User: The target is the putative Se/S carrier protein-like domain-containing protein from Ruminococcus, possibly just one domain of it, and the binder is an antibody Fv.

Target sequence: MKKTIITMSSITYAMKAKEYLNSLGYWCEVERTRKNIGSGCGYSIVVRDDADIIIRQLERVNIPYKGIYSV

Starting design: VH: QVQLQESGPGLVKPSQTLSLTCSFSGFSPSLEPHMDGWIRQPSGKGLEWLAHINTNGYTTYNPSLKSRLTISKDTSKNQVSLKITSVTAADTAVYFCARLNTRTLSLDSWGQGTLVTVSS VL: DIQMTQSTSSLSASVGDRVTITCRASQSVKDWLNWYQQKPGKAVKLLIYWTNTLQSGVPSRFSGSGSGTDYTLTISSLQQEDFATYFCQQYSDFLITFGQGTKLEIK

The predicted pose of the binder on its target:
Amino acid sequence: MKKTIITMSSITYAMKAKEYLNSLGYWCEVERTRKNIGSGCGYSIVVRDDADIIIRQLERVNIPYKGIYSV
Amino acid sequence: QVQLQESGPGLVKPSQTLSLTCSFSGFSPSLEPHMDGWIRQPSGKGLEWLAHINTNGYTTYNPSLKSRLTISKDTSKNQVSLKITSVTAADTAVYFCARLNTRTLSLDSWGQGTLVTVSS
Amino acid sequence: DIQMTQSTSSLSASVGDRVTITCRASQSVKDWLNWYQQKPGKAVKLLIYWTNTLQSGVPSRFSGSGSGTDYTLTISSLQQEDFATYFCQQYSDFLITFGQGTKLEIK
């Protein structure tokens, strides 16, 4: 399965994103940002759905994010 | 294409618990995120959302009715059930089950509805 | 809670007419606004989602528009099978709410 990593503005927003997306039935987990992703620090969410769909959902509820990466 | 069919008691006496079941059938290799739930419509009136449950078991309820509602799912039977406690004549309605596509946040599949009448 | 208002409860029209049905939200719904068609004894049918995106299998004579709090459904040339009740619905927050419906009747 293709996965997307979205780097988040804070752990609080990463956890809010996970809770929100899970409430809609999306698979989403929080992890520490992998060293080869973005700045290599902080927190990210990992999702299985297309990035554009996930971003639209985060923007619906005003959850900020930083970057989007394919793995 | 998924098919939805409501099953209910038809007639319920006041103060009893109304139980409804939605059965899902047909070709549906649903890997898409979704929520399943219930909407009702009293005769000649508008639609009122009651509750939804998603594939992960998360539930959301209409807050005006939440104290009387319980939604649950049985994945082995492909069924979603709703219970409404302490019914009154105000609960007389056609009850629809429906599937919400969470990509579009729209109710893209509905059952045909089942009438439940609350009467002495 | 976001309240959805369809100011017209009933509208009379003839086959071939252009019909517009309006829906107003008590606060912005950020284009998360859907339209449904209901006929007696039938499953409710999704017509349009996200303000203006036509659901698969829905005739192109149906269209949607609007933003913020004000939304419209338009049927460009009314057909006999289009006589029904039409509902708007929002899901821009955690609760689903519907307009009270607009019944489209034969003139």

How does this design sit on the target?

Expert: The structures and binding effects described here may be plausible, but all are computed and none is measured. HC and LC mark the binder's heavy and light chains, each numbered sequentially rather than by an antibody scheme.

HC P33, M35, N54 and Y58 cover target N22 through Y26, where a helix runs into a loop, and LC F94 rests on target Y20 nearby. Along another helical stretch, LC W32, LC W50 and HC L105 gather around target R56 and R60. HC T102 bridges the two regions, while HC R103 forms a salt bridge with target D49.

User: LC Y91 hydrogen-bonds through its backbone to target R60. What's the verdict on LC Y91R?

Expert: Unfavourable, with weaker predicted binding. The variant has no dependable modelled pose, so its contacts are unknown. A positive charge placed near target R60 may be repelled.

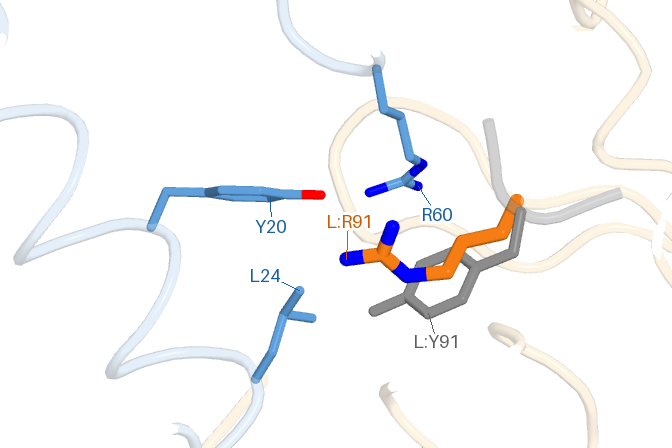
LC Y91R is overlaid on the earlier design's pose, with the old side chain gray, the new one orange, and target Y20, L24 and R60 blue. These views use one predicted model apiece and draw its polar contacts as dashes; the text goes by what most predictions agree on, which may be fewer bonds.

User: HC H34 makes no consistent target contact. Is HC H34L together with LC Y91R, at that same tyrosine by target R60, likely to strengthen binding?

Expert: No, it is predicted to weaken it, and the pose is again uncertain. The leucine fails to rescue the arginine, though its own effect can't be separated out.

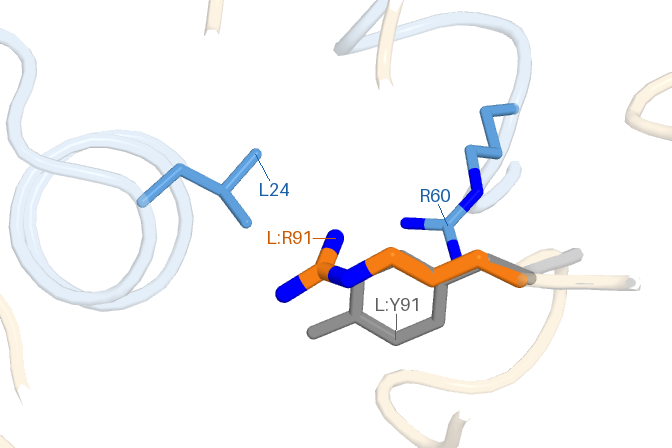
LC Y91R from the paired variant is overlaid on the earlier pose beside target L24 and R60.

User: LC W32 lies against target R56 and R60, and the backbone of LC D93 hydrogen-bonds to target R60. Any binding penalty from LC W32F with LC D93N?

Expert: None predicted, and no bonus either, so the starting design remains the current lead. Phenylalanine offers an aromatic face to the same arginines, and asparagine keeps the backbone bond, which needs no particular side chain. That likely explains the tie, although HC M35 loses touch with target L24.

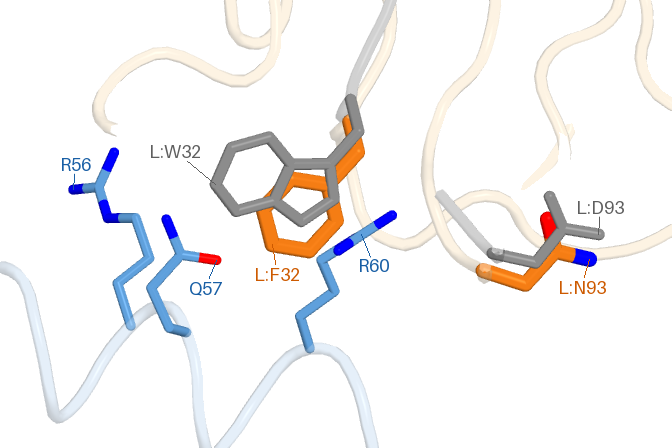
LC W32F and LC D93N are shown with target R56, Q57 and R60.

User: HC T102 nestles against target L24 and hydrogen-bonds to its backbone, while its own backbone bonds to target Y26 and Q57. LC W50 leans on target R56. What happens to affinity when HC T102Y and LC W50Y are introduced?

Expert: Predicted affinity falls, and no reliable pose emerges. Tyrosine may be too large for the place where threonine's short side chain reaches the target backbone, but the smaller ring at LC 50 could also contribute.

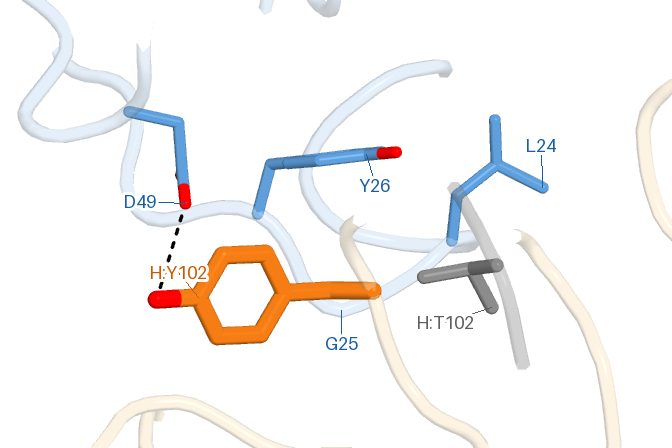
HC T102Y is shown with target L24, G25, Y26 and D49.

User: What's the verdict on HC H34G alone, replacing the histidine that has no lasting contact with the target?

Expert: Unfavourable: computed binding is weaker. The pose is unresolved, and contacts don't explain the result. Glycine may loosen the loop that presents the neighbouring HC P33 and M35.

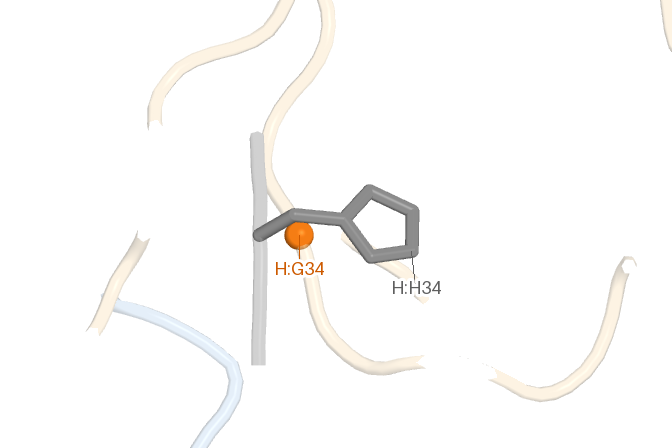
HC H34G is overlaid on the earlier pose, with no target residue close enough to draw.

User: HC L105 sits against target R60, and LC F94 against target Y20. Is HC L105I with LC F94Y likely to strengthen binding?

Expert: No, the prediction is weaker binding, with no trustworthy placement. Both changes look conservative, but isoleucine branches closer to the backbone and tyrosine adds a hydroxyl that needs room and a partner. Either could upset a close fit.

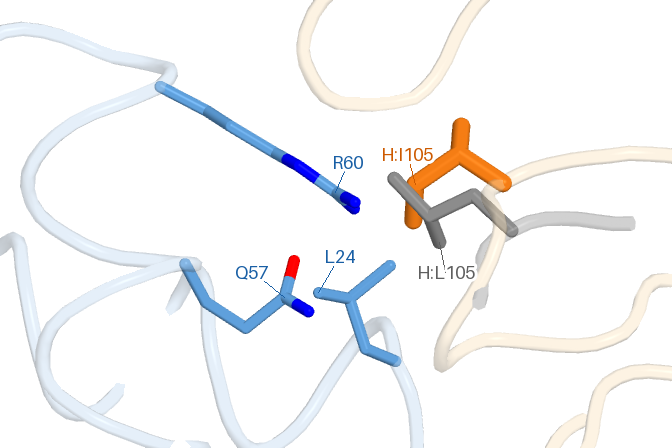
HC L105I is shown with target L24, Q57 and R60.

User: LC K30 donates a hydrogen bond to the backbone of target R60. Any penalty from LC K30Q?

Expert: None is expected, nor any gain. Glutamine only grazes target E59, R60 and N62, which suggests that the lysine's bond adds little. The starting design is still the current lead.

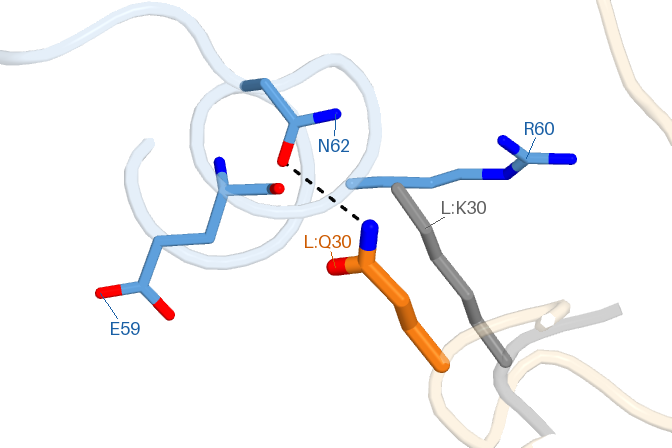
LC K30Q is shown with target E59, R60 and N62.

User: HC T55 has no regular contact with the target. What happens to affinity with HC T55Q?

Expert: Predicted affinity rises, and this variant becomes the current lead. The longer glutamine just brushes target G25. Elsewhere, LC Y91 now meets target L24 and LC F94 meets target S23, while LC K30 and D93 lose their hydrogen bonds to target R60. With so light a direct contact, the gain may come from the binder settling differently around target S23 to G25.

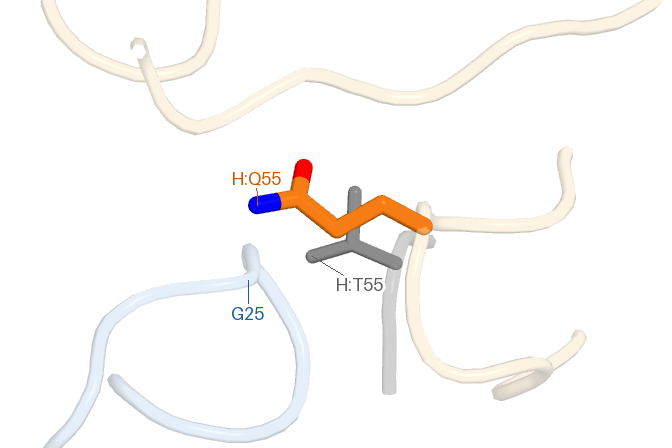
HC T55Q is shown with target G25.

User: In the current lead, HC N54 hydrogen-bonds to the backbone of target S23, and HC T60 has no stable target partner. What's the verdict on HC N54S with HC T60R?

Expert: Favourable: modelled binding improves, and both changes join HC T55Q in the current lead. Serine only skims target S23, but the new HC R60 hydrogen-bonds to that residue. LC Y91 loses its contact with target L24. Arginine's reach may supply the gain, or the smaller serine may ease the fit; this variant can't distinguish them.

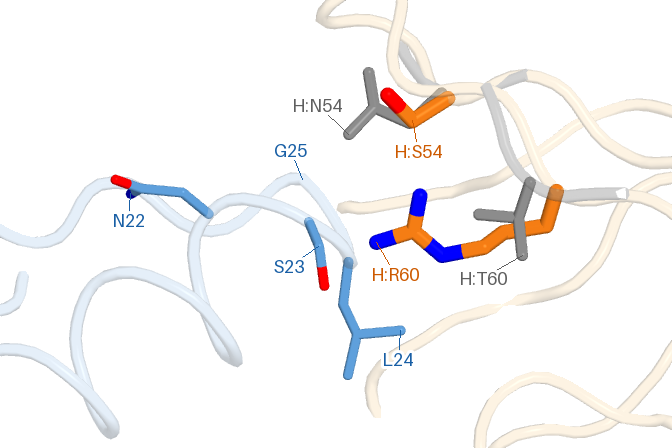
HC N54S and HC T60R are shown with target N22, S23, L24 and G25.

User: HC T102 still links target L24, Y26 and Q57, and the LC Y91 backbone still bonds to target R60. Is HC T102Q with LC Y91K likely to strengthen binding?

Expert: No, it is predicted to weaken it greatly, and the binder can't be placed with confidence. As in earlier variants, a longer side chain at HC 102 may not fit, and a positive charge at LC 91 may repel target R60. Neither can be blamed alone.

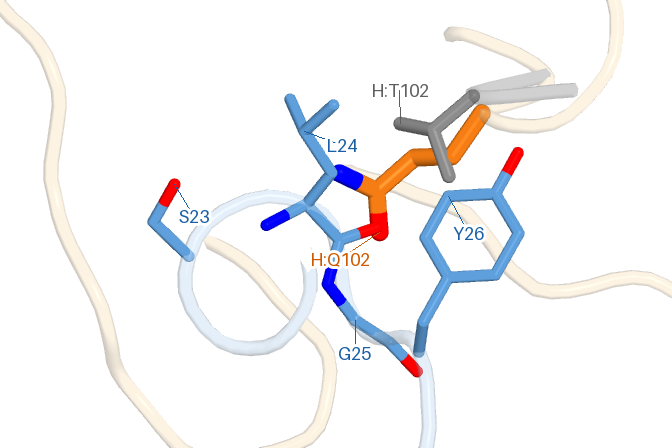
HC T102Q is overlaid on the earlier pose beside target S23, L24, G25 and Y26.

User: HC S54 makes only glancing contact with target S23. Any binding penalty from HC S54H?

Expert: Yes, a large predicted penalty. There is no reliable pose to inspect, but since asparagine and serine are both accommodated, the histidine ring probably crowds the end of the target helix. A light contact need not mean spare room.

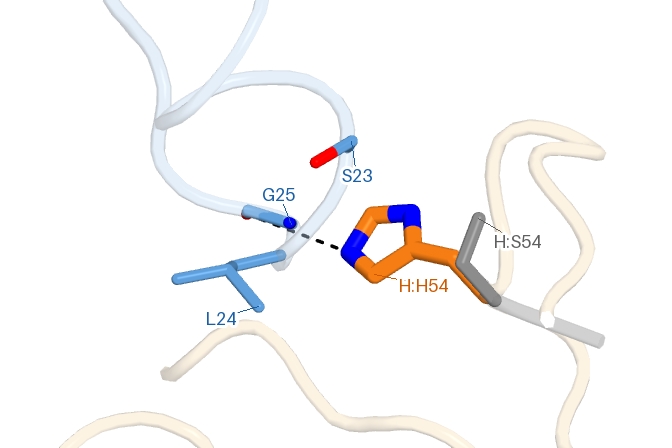
HC S54H is shown with target S23, L24 and G25.

User: HC Y58 lies across target N22 and S23, and HC L105 touches target R60. What happens to affinity when HC Y58I and HC L105M are introduced?

Expert: Computed affinity rises, and the current lead takes on both changes. Isoleucine touches target S23 but not N22, while methionine reaches target L24 as well as R60. LC F94 loses its contact with target Y20. The flexible, unbranched methionine may suit the hydrophobic target L24, though this pair alone can't establish that.

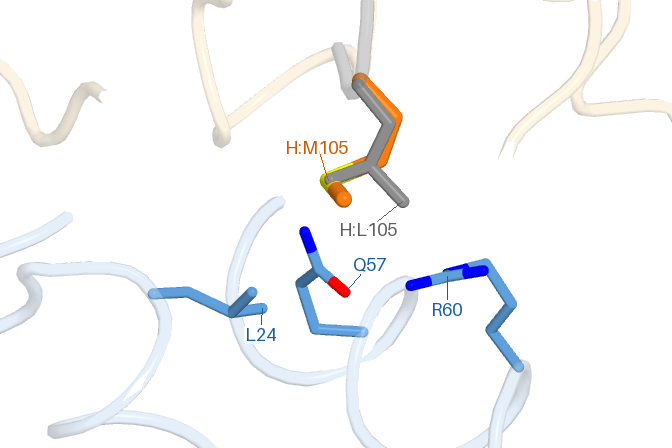
HC L105M is shown with target L24, Q57 and R60.

User: HC I58 now rests on target S23. What's the verdict on restoring tyrosine with HC I58Y?

Expert: Favourable: predicted binding improves, making this the current lead. The ring again spans target N22 and S23. HC Q55 now presses against target G25 and hydrogen-bonds to its backbone, and HC N56 bonds to the backbone of target N22, so tyrosine seems to help seat the whole loop.

This variant differs from the lead before the previous pair only by HC L105M. Methionine therefore earns credit, and isoleucine was apparently a cost hidden within a net gain.

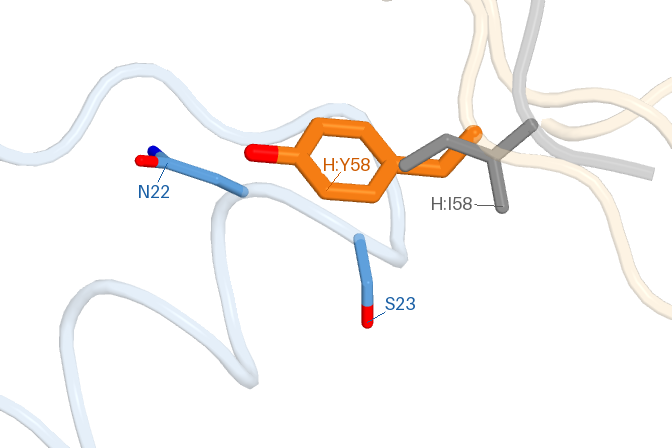
HC I58Y is shown with target N22 and S23.

User: In this lead, HC Y58 covers target N22 and S23, and HC M105 contacts target L24. Is HC Y58N with HC M105W likely to strengthen binding?

Expert: No, binding is expected to be much weaker, and the pose is indeterminate. Asparagine gives up the broad aromatic surface, and rigid tryptophan may overfill the space that methionine occupies. Either or both could be responsible.

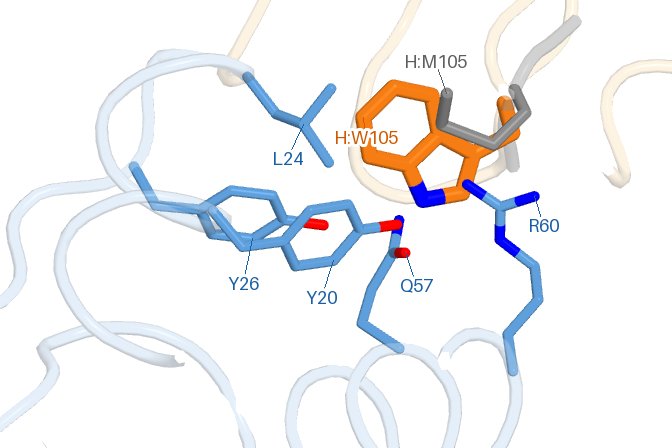
HC M105W is overlaid on the earlier pose beside target Y20, L24, Y26, Q57 and R60.

User: LC S92 only just reaches target R60. Any binding penalty from LC S92G?

Expert: None in the prediction, and no bonus either, so the current lead keeps serine. Glycine makes similarly faint contact with target R60, suggesting that the serine side chain contributes little.

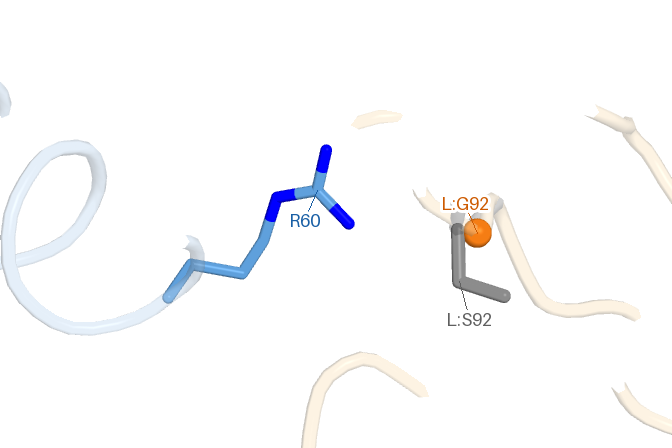
LC S92G is shown with target R60.

User: Which design comes out best overall?

Expert: The one carrying HC N54S, T55Q, T60R and L105M, with HC Y58 restored and LC unchanged. It is predicted to bind far better than the start, and its interface is modelled with confidence.

Final design: VH: QVQLQESGPGLVKPSQTLSLTCSFSGFSPSLEPHMDGWIRQPSGKGLEWLAHISQNGYTRYNPSLKSRLTISKDTSKNQVSLKITSVTAADTAVYFCARLNTRTMSLDSWGQGTLVTVSS VL: DIQMTQSTSSLSASVGDRVTITCRASQSVKDWLNWYQQKPGKAVKLLIYWTNTLQSGVPSRFSGSGSGTDYTLTISSLQQEDFATYFCQQYSDFLITFGQGTKLEIK

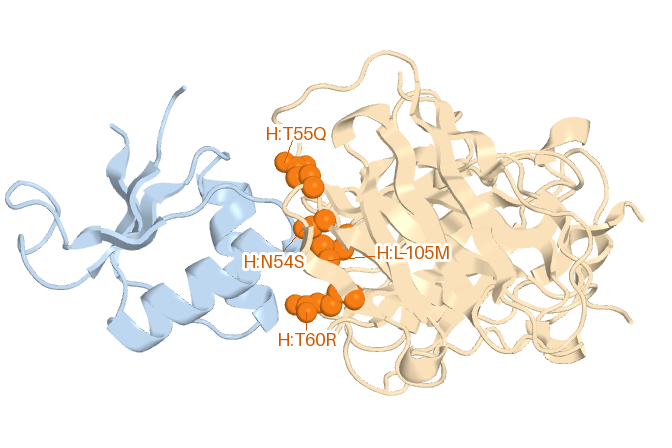
The whole final complex is shown with the target pale blue, the binder pale orange, and side chains that differ from the start as orange spheres.

User: What does this target want from a binder?

Expert: The predictions favour a close fit around target N22 through Y26, with polar side chains that reach its hydrogen-bonding groups. HC Q55, N56 and T102 bond to the backbone there, and HC R60 bonds to target S23, though its benefit is seen only together with HC S54. They also favour an aromatic ring at HC 58 and a flexible hydrophobic methionine at HC 105, joining HC M35 against target L24.

Along the other helix, the best design keeps aromatic faces at LC 32 and 50 against target R56, plus the salt bridge from HC R103 to target D49, which no variant tests. LC 30, 32, 92 and 93 tolerate the changes tried, without predicted gain.

The predictions argue against a bulky ring at HC 54, glycine at HC 34, and positive charge at LC 91 near target R60. Larger residues at HC 102 and isoleucine or tryptophan at HC 105 also look risky, although that evidence comes only from paired changes.